User: The target is alpha,alpha-trehalose-phosphate synthase (ADP-forming) from Actinomycetes.

Target sequence: MQLSADDVAEYYEGFSNATLWPLYHDVIVKPLYDREWWERYVDVNRRFAEAAARAAGHGGTVWVQDYQLQLVPKMLRTMRPDLTIGFFLHIPFPPVELFMQLPWRTEIIQGLLGADLVGFHLPGGLKTS

Starting minibinder: HSLSSKKVYFFDDEEVIELMEELKKKNGNFVLILPAFDDEDDEIRKFHEELKDKFSSKNATIIEVDKDDIVN

A model of the two together, with the target as the first chain:
Amino acid sequence: MQLSADDVAEYYEGFSNATLWPLYHDVIVKPLYDREWWERYVDVNRRFAEAAARAAGHGGTVWVQDYQLQLVPKMLRTMRPDLTIGFFLHIPFPPVELFMQLPWRTEIIQGLLGADLVGFHLPGGLKTS
Amino acid sequence: HSLSSKKVYFFDDEEVIELMEELKKKNGNFVLILPAFDDEDDEIRKFHEELKDKFSSKNATIIEVDKDDIVN
């Protein structure tokens, strides 16, 4: 897929990494909330979902990877009810107190609920410590 | 309207890959959607590189952003 310069600025640098990343990691830097960034996140997620809908065979499986793509499962379910859809979040999901600060939290939850399976990362980095 | 009917799981990296390999073994097209860029964390970047290596096959399609195709 191709991204425009505006997609990179608003979807990747903006919503994904200036809103979601700091919110989900609960870092010292405050998340920034920008409606234009959100609207770009929606548009890019839709383009990913459309690409997956074209590529998937009948009754096929689609695996959707990480925080940049949280709207894809519902969008894809709407386009292709026949698919098996998995989603995996490799960054932490925030506590409810922090998540409630996100203006678009309902849309994010509804997005994830489109999947048949939602996986969350359990860090394995403490195996030998 | 039961939200608790959704299957939610916690996985380390190896467990996720095992699940994905099991799903791919089902006879059918397997599609993997990867995020646009993955350079915020070295472990996440390496994990996505491993996914690409394991799921680049004739029966799988990877949907990702081409690093050379960023356009205005």
């Amino acid at each position: 897929m191709q991204l425009s310069a505006d997609d990179v600025a608003e979807y990747y640098e903006g919503f994904s990494n200036a809103t979601l990343w700091p919110l989900y990691h609960d870092v010292i830097v405050k998340p920034l909330y920008d409606r234009e960034w959100w609207e770009r996140y929606v548009d890019v997620n839709r383009r990913f979902a459309e690409a997956a809908a074209r590529a998937a065979g009948h009754g096929g499986t689609v695996w959707v990877q990480d925080y940049q793509l949280q709207l894809v499962p519902k969008m894809l379910r709407t386009m292709r009810p026949d698919l098996t859809i998995g989603f995996f979040l490799h960054i932490p999901f925030p506590p409810v107190e922090l998540f409630m600060q996100l203006p678009w939290r309902t849309e994010i939850i509804q997005g994830l609920l489109g999947a048949d399976l939602v996986g969350f990362h359990l860090p394995g980095g403490l195996k030998t410590s | 309207h039961s939200l608790s009917s959704k299957k939610v799981y916690f996985f380390d990296d190896e467990e996720v890959i095992e699940l994905m390999e099991e799903l791919k073994k089902k006879n059918g097209n397997f599609v993997l959607i990867l995020p646009a860029f993955d350079d915020e964390d070295d472990e996440i970047r390496k994990f996505h590189e491993e996914l690409k290596d394991k799921f680049s096959s004739k029966n799988a399609t990877i949907i990702e952003v081409d690093k050379d195709d960023i356009v205005n």

Model: All structures and binding changes here come from computational predictions, not measurements.

User: For the first round, predict how the binder substitutions D13->V + L34->F + L51->M affect complex formation.

Model: It is predicted to be strongly disfavoured. Binder D13 originally hydrogen-bonds to target H90 and H121, while L34 and L51 rest against target Q65. The variant has no reliable placement, so its contacts cannot explain the loss. The starting design remains the incumbent.

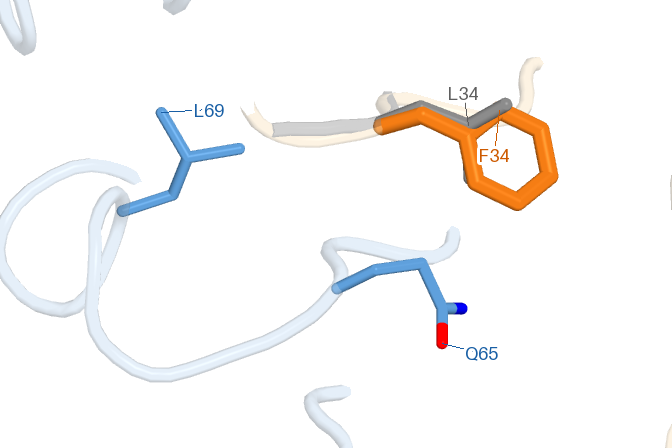
L34->F near target Q65 and L69, with the old side chain gray, the new one orange and target residues blue. In every panel, a dashed line is a polar contact in that particular model; a bond that most other predictions lack is treated as absent in the text.

User: With K7->R + I44->L, would binding suffer?

Model: No, it is predicted to hold about steady, and the incumbent stays. Binder position 7 bonds to target V118 through its backbone, which arginine does too. Position 44 keeps target H90 and trades W21 for I91, another hydrophobic partner.

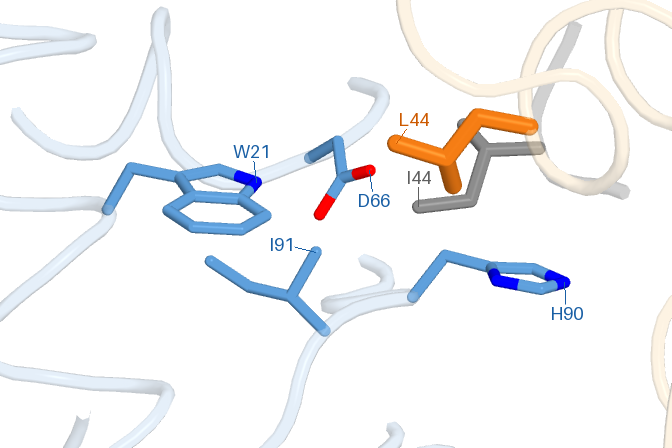
I44->L beside target W21, D66, H90 and I91.

User: Does V8->K + L34->F gain or lose affinity?

Model: It loses much predicted affinity. Binder V8 lies against target F120, a contact the charged lysine gives up. F34 still meets target Q65, but binder H48 loses its hydrogen bond there, perhaps through crowding. Either substitution could be responsible.

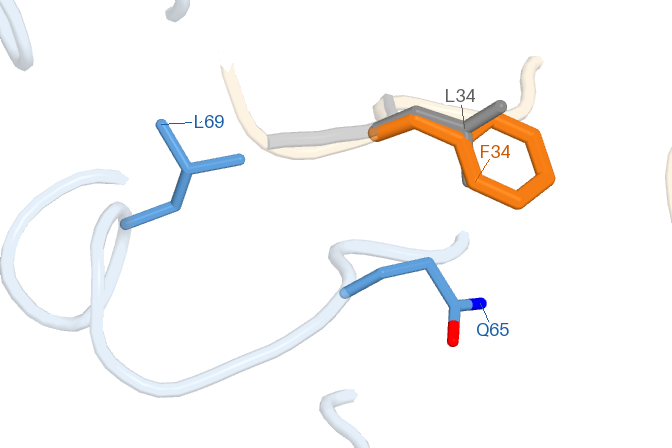
L34->F beside target Q65 and L69.

User: Where does V31->P + F37->M + E64->Q stand against the incumbent?

Model: Far behind in predicted binding. Proline has no amide hydrogen, which probably explains why binder position 31, in the second strand, loses its backbone bond to target T61. Methionine drops the contacts of binder F37 with target V8 and Y12, while Q64 keeps the backbone bond to target M1.

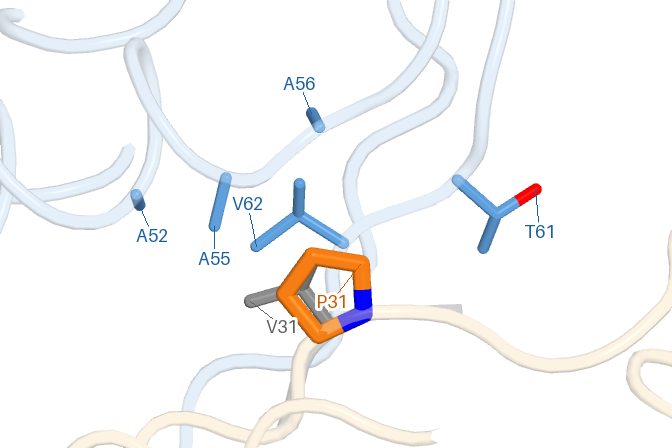
V31->P among target A52, A55, A56, T61 and V62.

User: Should I worry about binding with F11->L + L34->K + L51->I?

Model: Yes, it is predicted to worsen. Binder L11 keeps its backbone bonds but lacks the ring's contacts with target F88 and G119. K34 and I51 still touch target Q65, while binder A36 loses its bond to target Q68. No single cause is isolated.

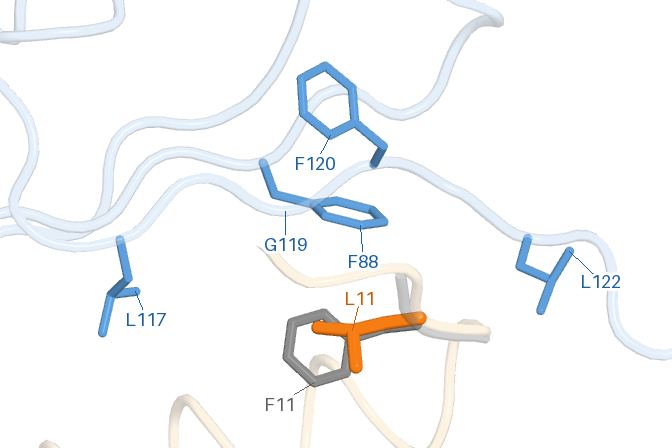
F11->L near target F88, G119, F120 and L122.

User: Predict the effect of F30->Y + D41->E on complex formation.

Model: It is predicted to be strongly disfavoured. Binder Y30 still lies against target T61 and W63, and position 41 loses only a glancing contact with target W21. Elsewhere, binder D13 and L23 lose target H90 and T61 respectively, but the local contacts leave the large drop unexplained.

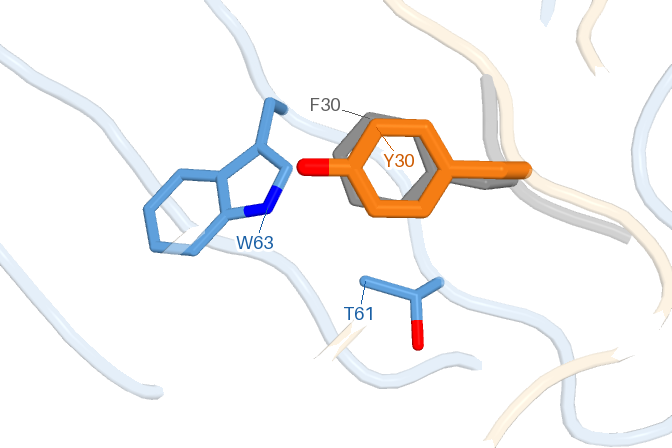
F30->Y beside target T61 and W63.

User: Would binding suffer with P35->E + F47->Y + V65->T?

Model: Yes, predicted binding suffers. Binder position 35 trades target Q65 for Y12, and T65 keeps target L3. Binder Y47 gains a hydrogen bond to target Q65 as H48 loses its own, so the hydroxyl may merely displace an existing partner.

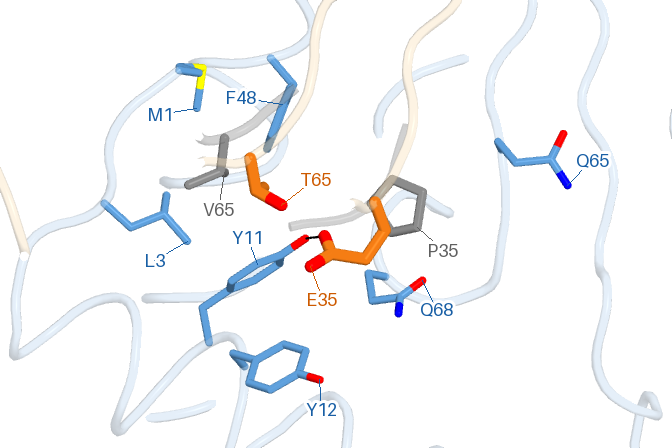
P35->E + V65->T near target L3, Y12, Q65 and Q68.

User: Tell me whether L34->A + E64->L gains or loses affinity.

Model: It loses predicted affinity. Binder A34 still reaches target Q65, but L64 loses the backbone bond to target M1, and binder I63 leaves that residue too. The hold on the target's N-terminus seems looser.

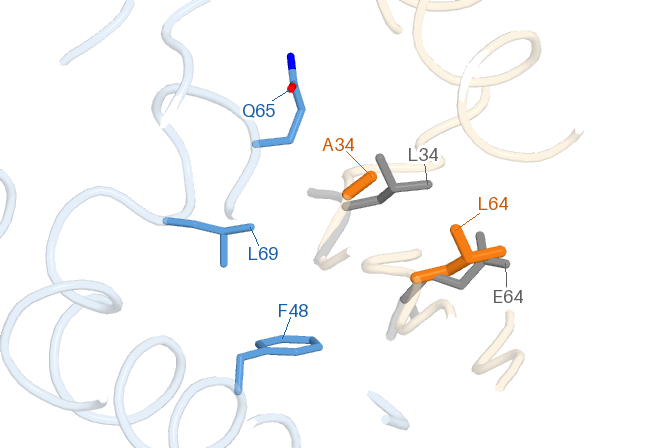
L34->A + E64->L near target F48, Q65 and L69.

User: How does H48->N + D69->G compare with the incumbent?

Model: It is ahead in predicted binding and becomes the incumbent. The smaller binder N48 retains a hydrogen bond to target Q65. G69 exchanges contact with target Q2 for a backbone bond to target L3, and binder F37 gains a bond to target Y12. Glycine's flexibility may let the loop settle, though either substitution could supply the gain.

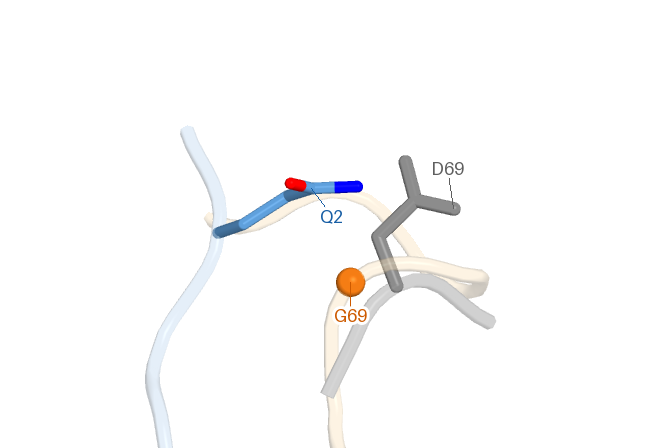
D69->G beside target Q2.

User: Is K6->L + F10->A + L23->V cause for concern?

Model: Yes, binding is predicted to worsen sharply. Binder L6 picks up target D116 and L117, but position 10 loses target F120 and position 23 loses target W63. The shorter side chains probably leave these aromatic rings less covered.

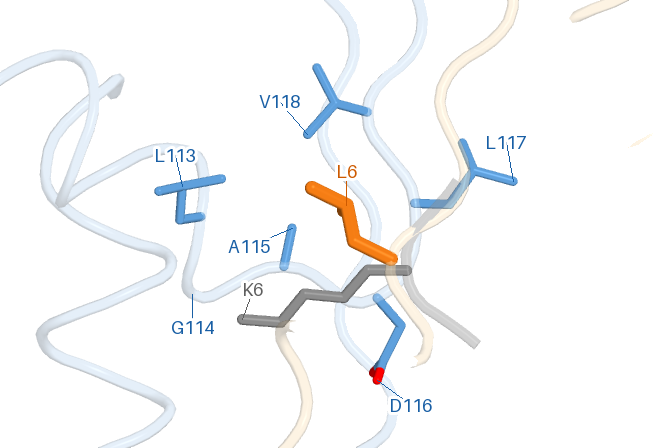
K6->L near target L113, A115, D116 and L117.

User: What do you predict for complex formation with L19->I + L23->V + A36->P?

Model: It is expected to be strongly disfavoured. Binder L19 sits against target W63 and L117, which I19 only grazes. V23 keeps its partners this time, and P36 adds target Y11 and Y12. Two beta-branched residues may suit the first helix poorly.

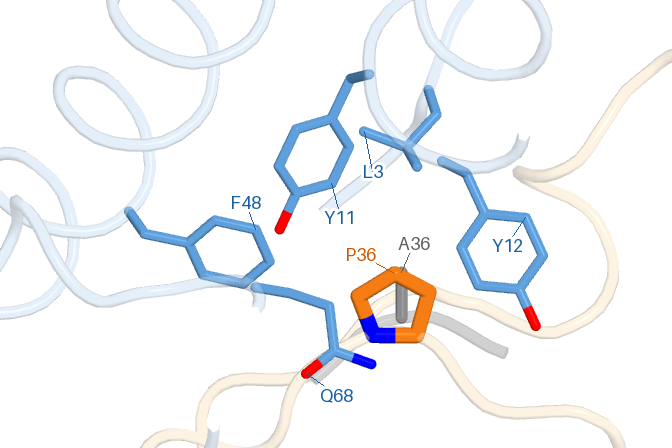
A36->P near target Y11, Y12 and Q68.

User: If N27->D + D39->S were made, would binding suffer?

Model: No, it is predicted to stay about level, so the incumbent stands. Binder position 27 loses its bond to target G59, and position 39 brushes target W21 instead of Y12. Binder N48 also loses its bond to target Q65, suggesting these polar contacts are dispensable.

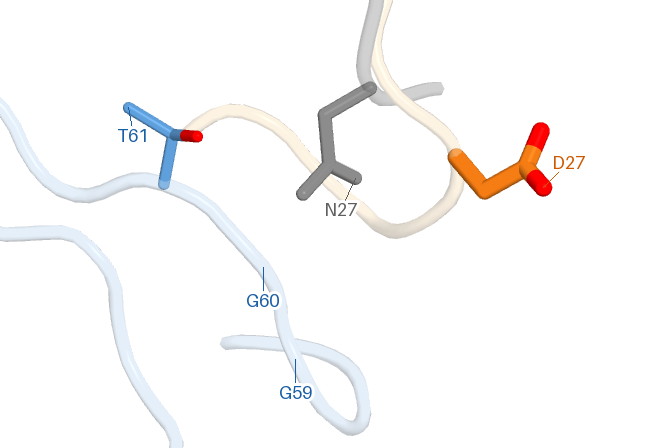
N27->D beside target G59, G60 and T61.

User: Does affinity rise or fall with L3->F + K7->Q + V71->I?

Model: Neither; predicted affinity is essentially unchanged. Binder F3 reaches target L113, Q7 adds a backbone bond to target D116, and I71 pairs with target L3 and A5. These contacts near the binder's ends bring no clear advantage, and the substitutions are not kept.

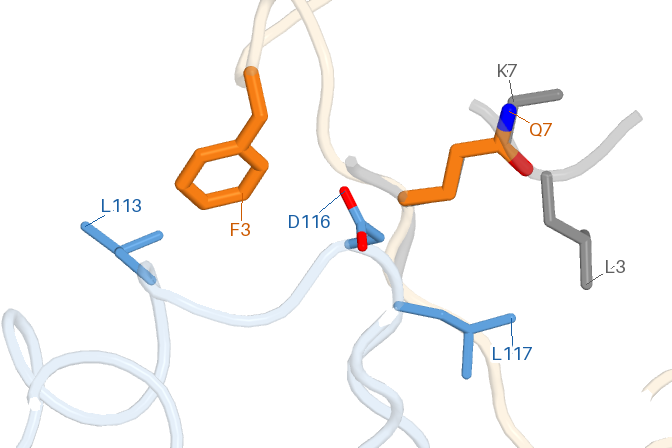
K7->Q + L3->F near target L113, D116 and L117.

User: Where does Y9->H + I63->L stand?

Model: Level with the incumbent in predicted binding, so it is not adopted. Binder H9 preserves the strand pairing and contact with target L117. L63 loses target M1 but still covers F48, A51 and A52, a patch that apparently accepts either aliphatic shape.

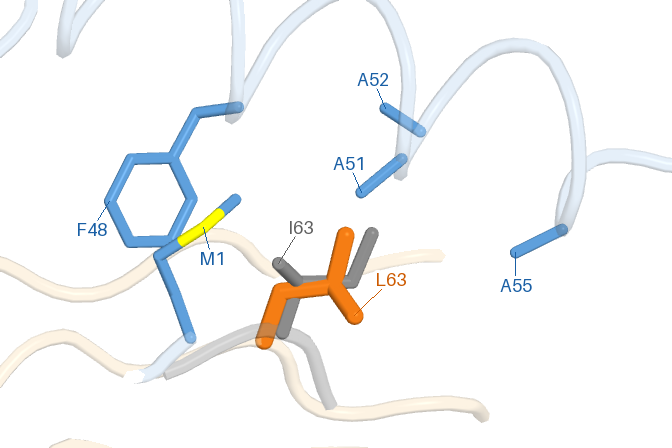
I63->L among target M1, F48, A51, A52 and A55.

User: Should I worry about L23->V + I33->R?

Model: Yes, predicted binding is far worse. Binder I33 nestles among target F48, A52, V62, V64 and L69, where burying arginine's charge would probably be costly. However, the variant has no dependable pose, and shortening binder L23, beside target T61 and W63, may contribute.

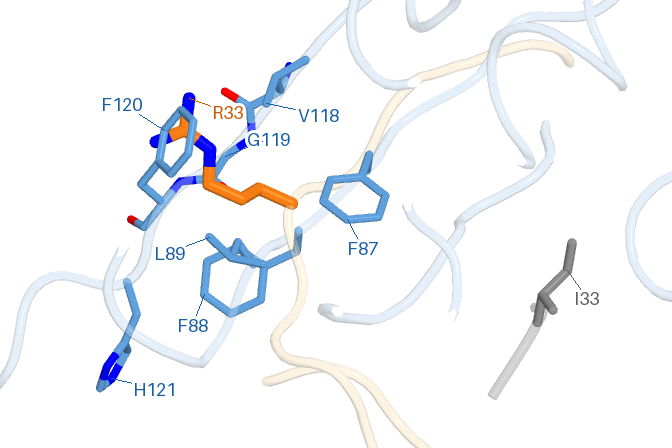
I33->R, with the variant laid onto the incumbent's pose and target F87, F88, L89 and V118 through H121 drawn.

User: Predict how F11->W + I33->V + E40->D affects complex formation.

Model: It is predicted to be disfavoured. Binder W11 adds target W63, and D40 hydrogen-bonds to target Y12 and N17. But V33, one carbon smaller, loses target A52, V62 and L69, and underfilling that pocket may outweigh the gains.

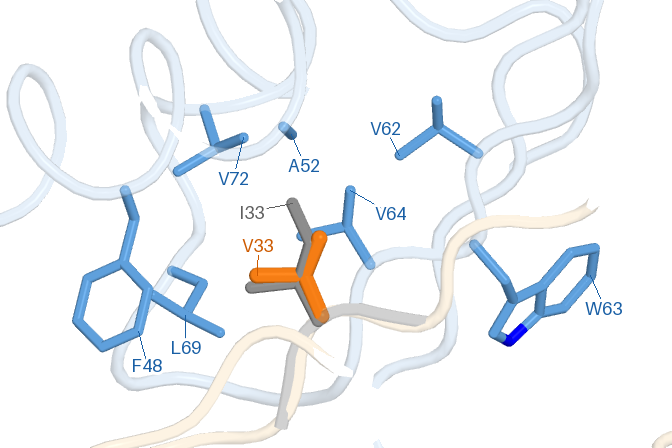
I33->V among target F48, A52, V62, V64 and L69.

User: Would F10->Y + I44->V + I63->Y hurt binding?

Model: Yes, predicted binding suffers greatly. Binder Y10 loses target L122, while V44 keeps target H90. Y63 gives up target M1, F48 and A52 and lies against A51 and A55, suggesting that its ring is too bulky for the original site.

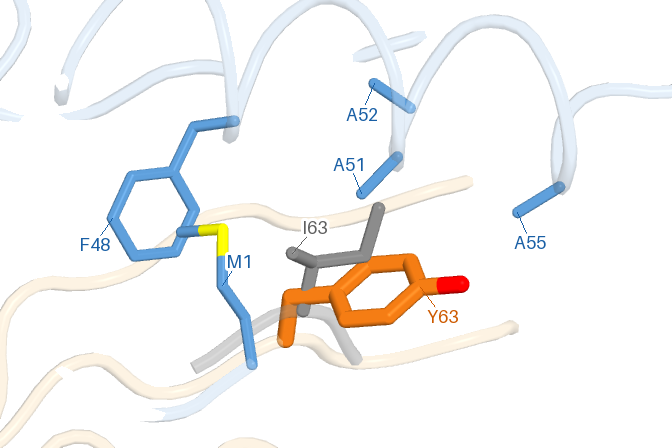
I63->Y among target M1, F48, A51, A52 and A55.

User: Does Y9->L + F11->L + T61->I gain or lose affinity?

Model: It gains predicted affinity and becomes the incumbent. Both leucines preserve the binder's strand pairing, although L11 loses target F88 and G119. L9 against target L117 and I61 against target A55 may offer better nonpolar matches. F11->L also appears in an earlier losing variant, so it may simply be tolerated.

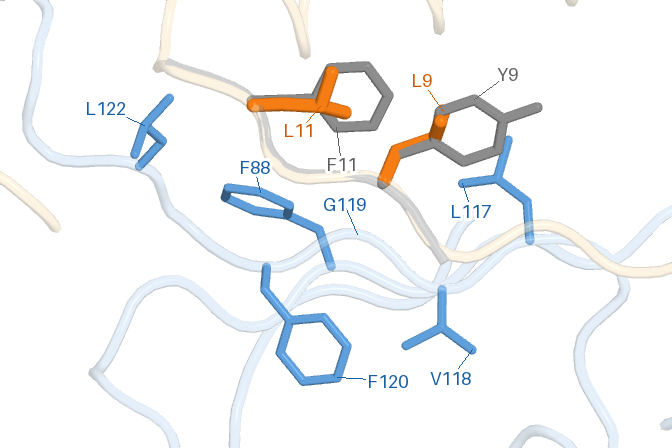
F11->L + Y9->L near target F88, L117, F120 and L122.

User: How does S5->Y + F30->Y + D68->N compare with the incumbent?

Model: It falls far behind in predicted binding. Binder positions 5 and 68 have little or no target contact before or after. Y30 keeps target T61 but loses W63. Both variants carrying F30->Y fare badly, hinting that the hydroxyl is unwelcome, though neither isolates it.

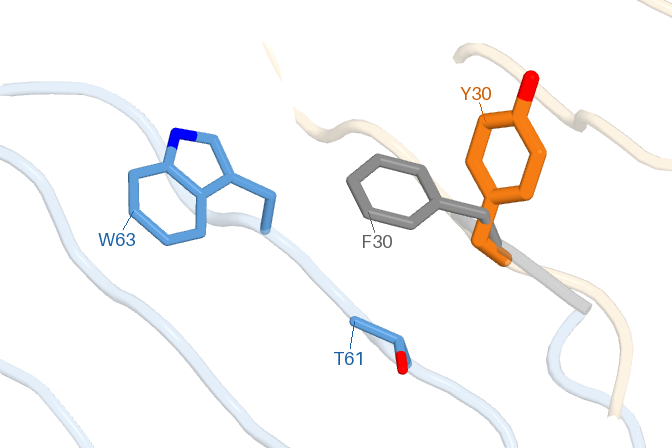
F30->Y beside target T61 and W63.

User: Which design is best overall?

Model: The one carrying Y9->L + F11->L + H48->N + T61->I + D69->G, which has a confidently modelled interface and is predicted to bind far better than the start.

Final sequence: HSLSSKKVLFLDDEEVIELMEELKKKNGNFVLILPAFDDEDDEIRKFNEELKDKFSSKNAIIIEVDKDGIVN

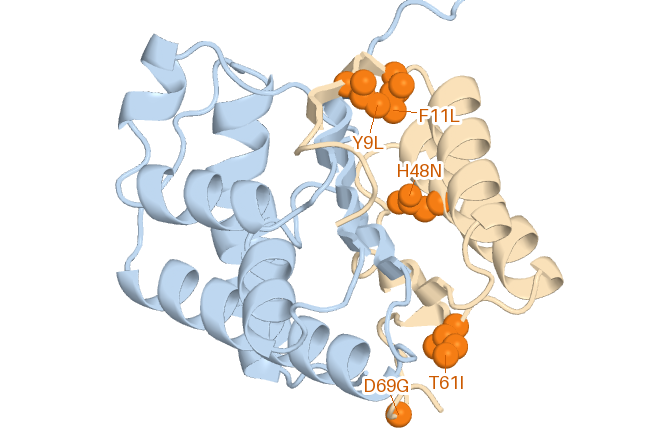
The final complex, with the target pale blue, the binder pale orange and side chains that differ from the start as orange spheres.

User: What does this target want from a binder?

Model: The predictions favour backbone pairing supported by snug hydrophobic side chains. Binder positions 7, 9 and 11 pair along target D116 to L122, and positions 29, 31 and 33 along target T61 to Q65. Around them, they favour isoleucine at binder 33, isoleucine or leucine at 63, L19, L23 and F30 over target W63, V8 and F10 over target F120, and F37 against target Y12.

The predicted gains come in groups: asparagine at binder 48 with glycine at 69, and aliphatic residues at 9, 11 and 61. Added contacts near the binder's ends do not guarantee improvement.

Because substitutions always come together, individual warnings are inferences. On the binder, the predictions argue against proline at 31, charge at 8 or 33, shorter side chains at 10, 23 or 33, tyrosine at 30 or 63, and replacing L34.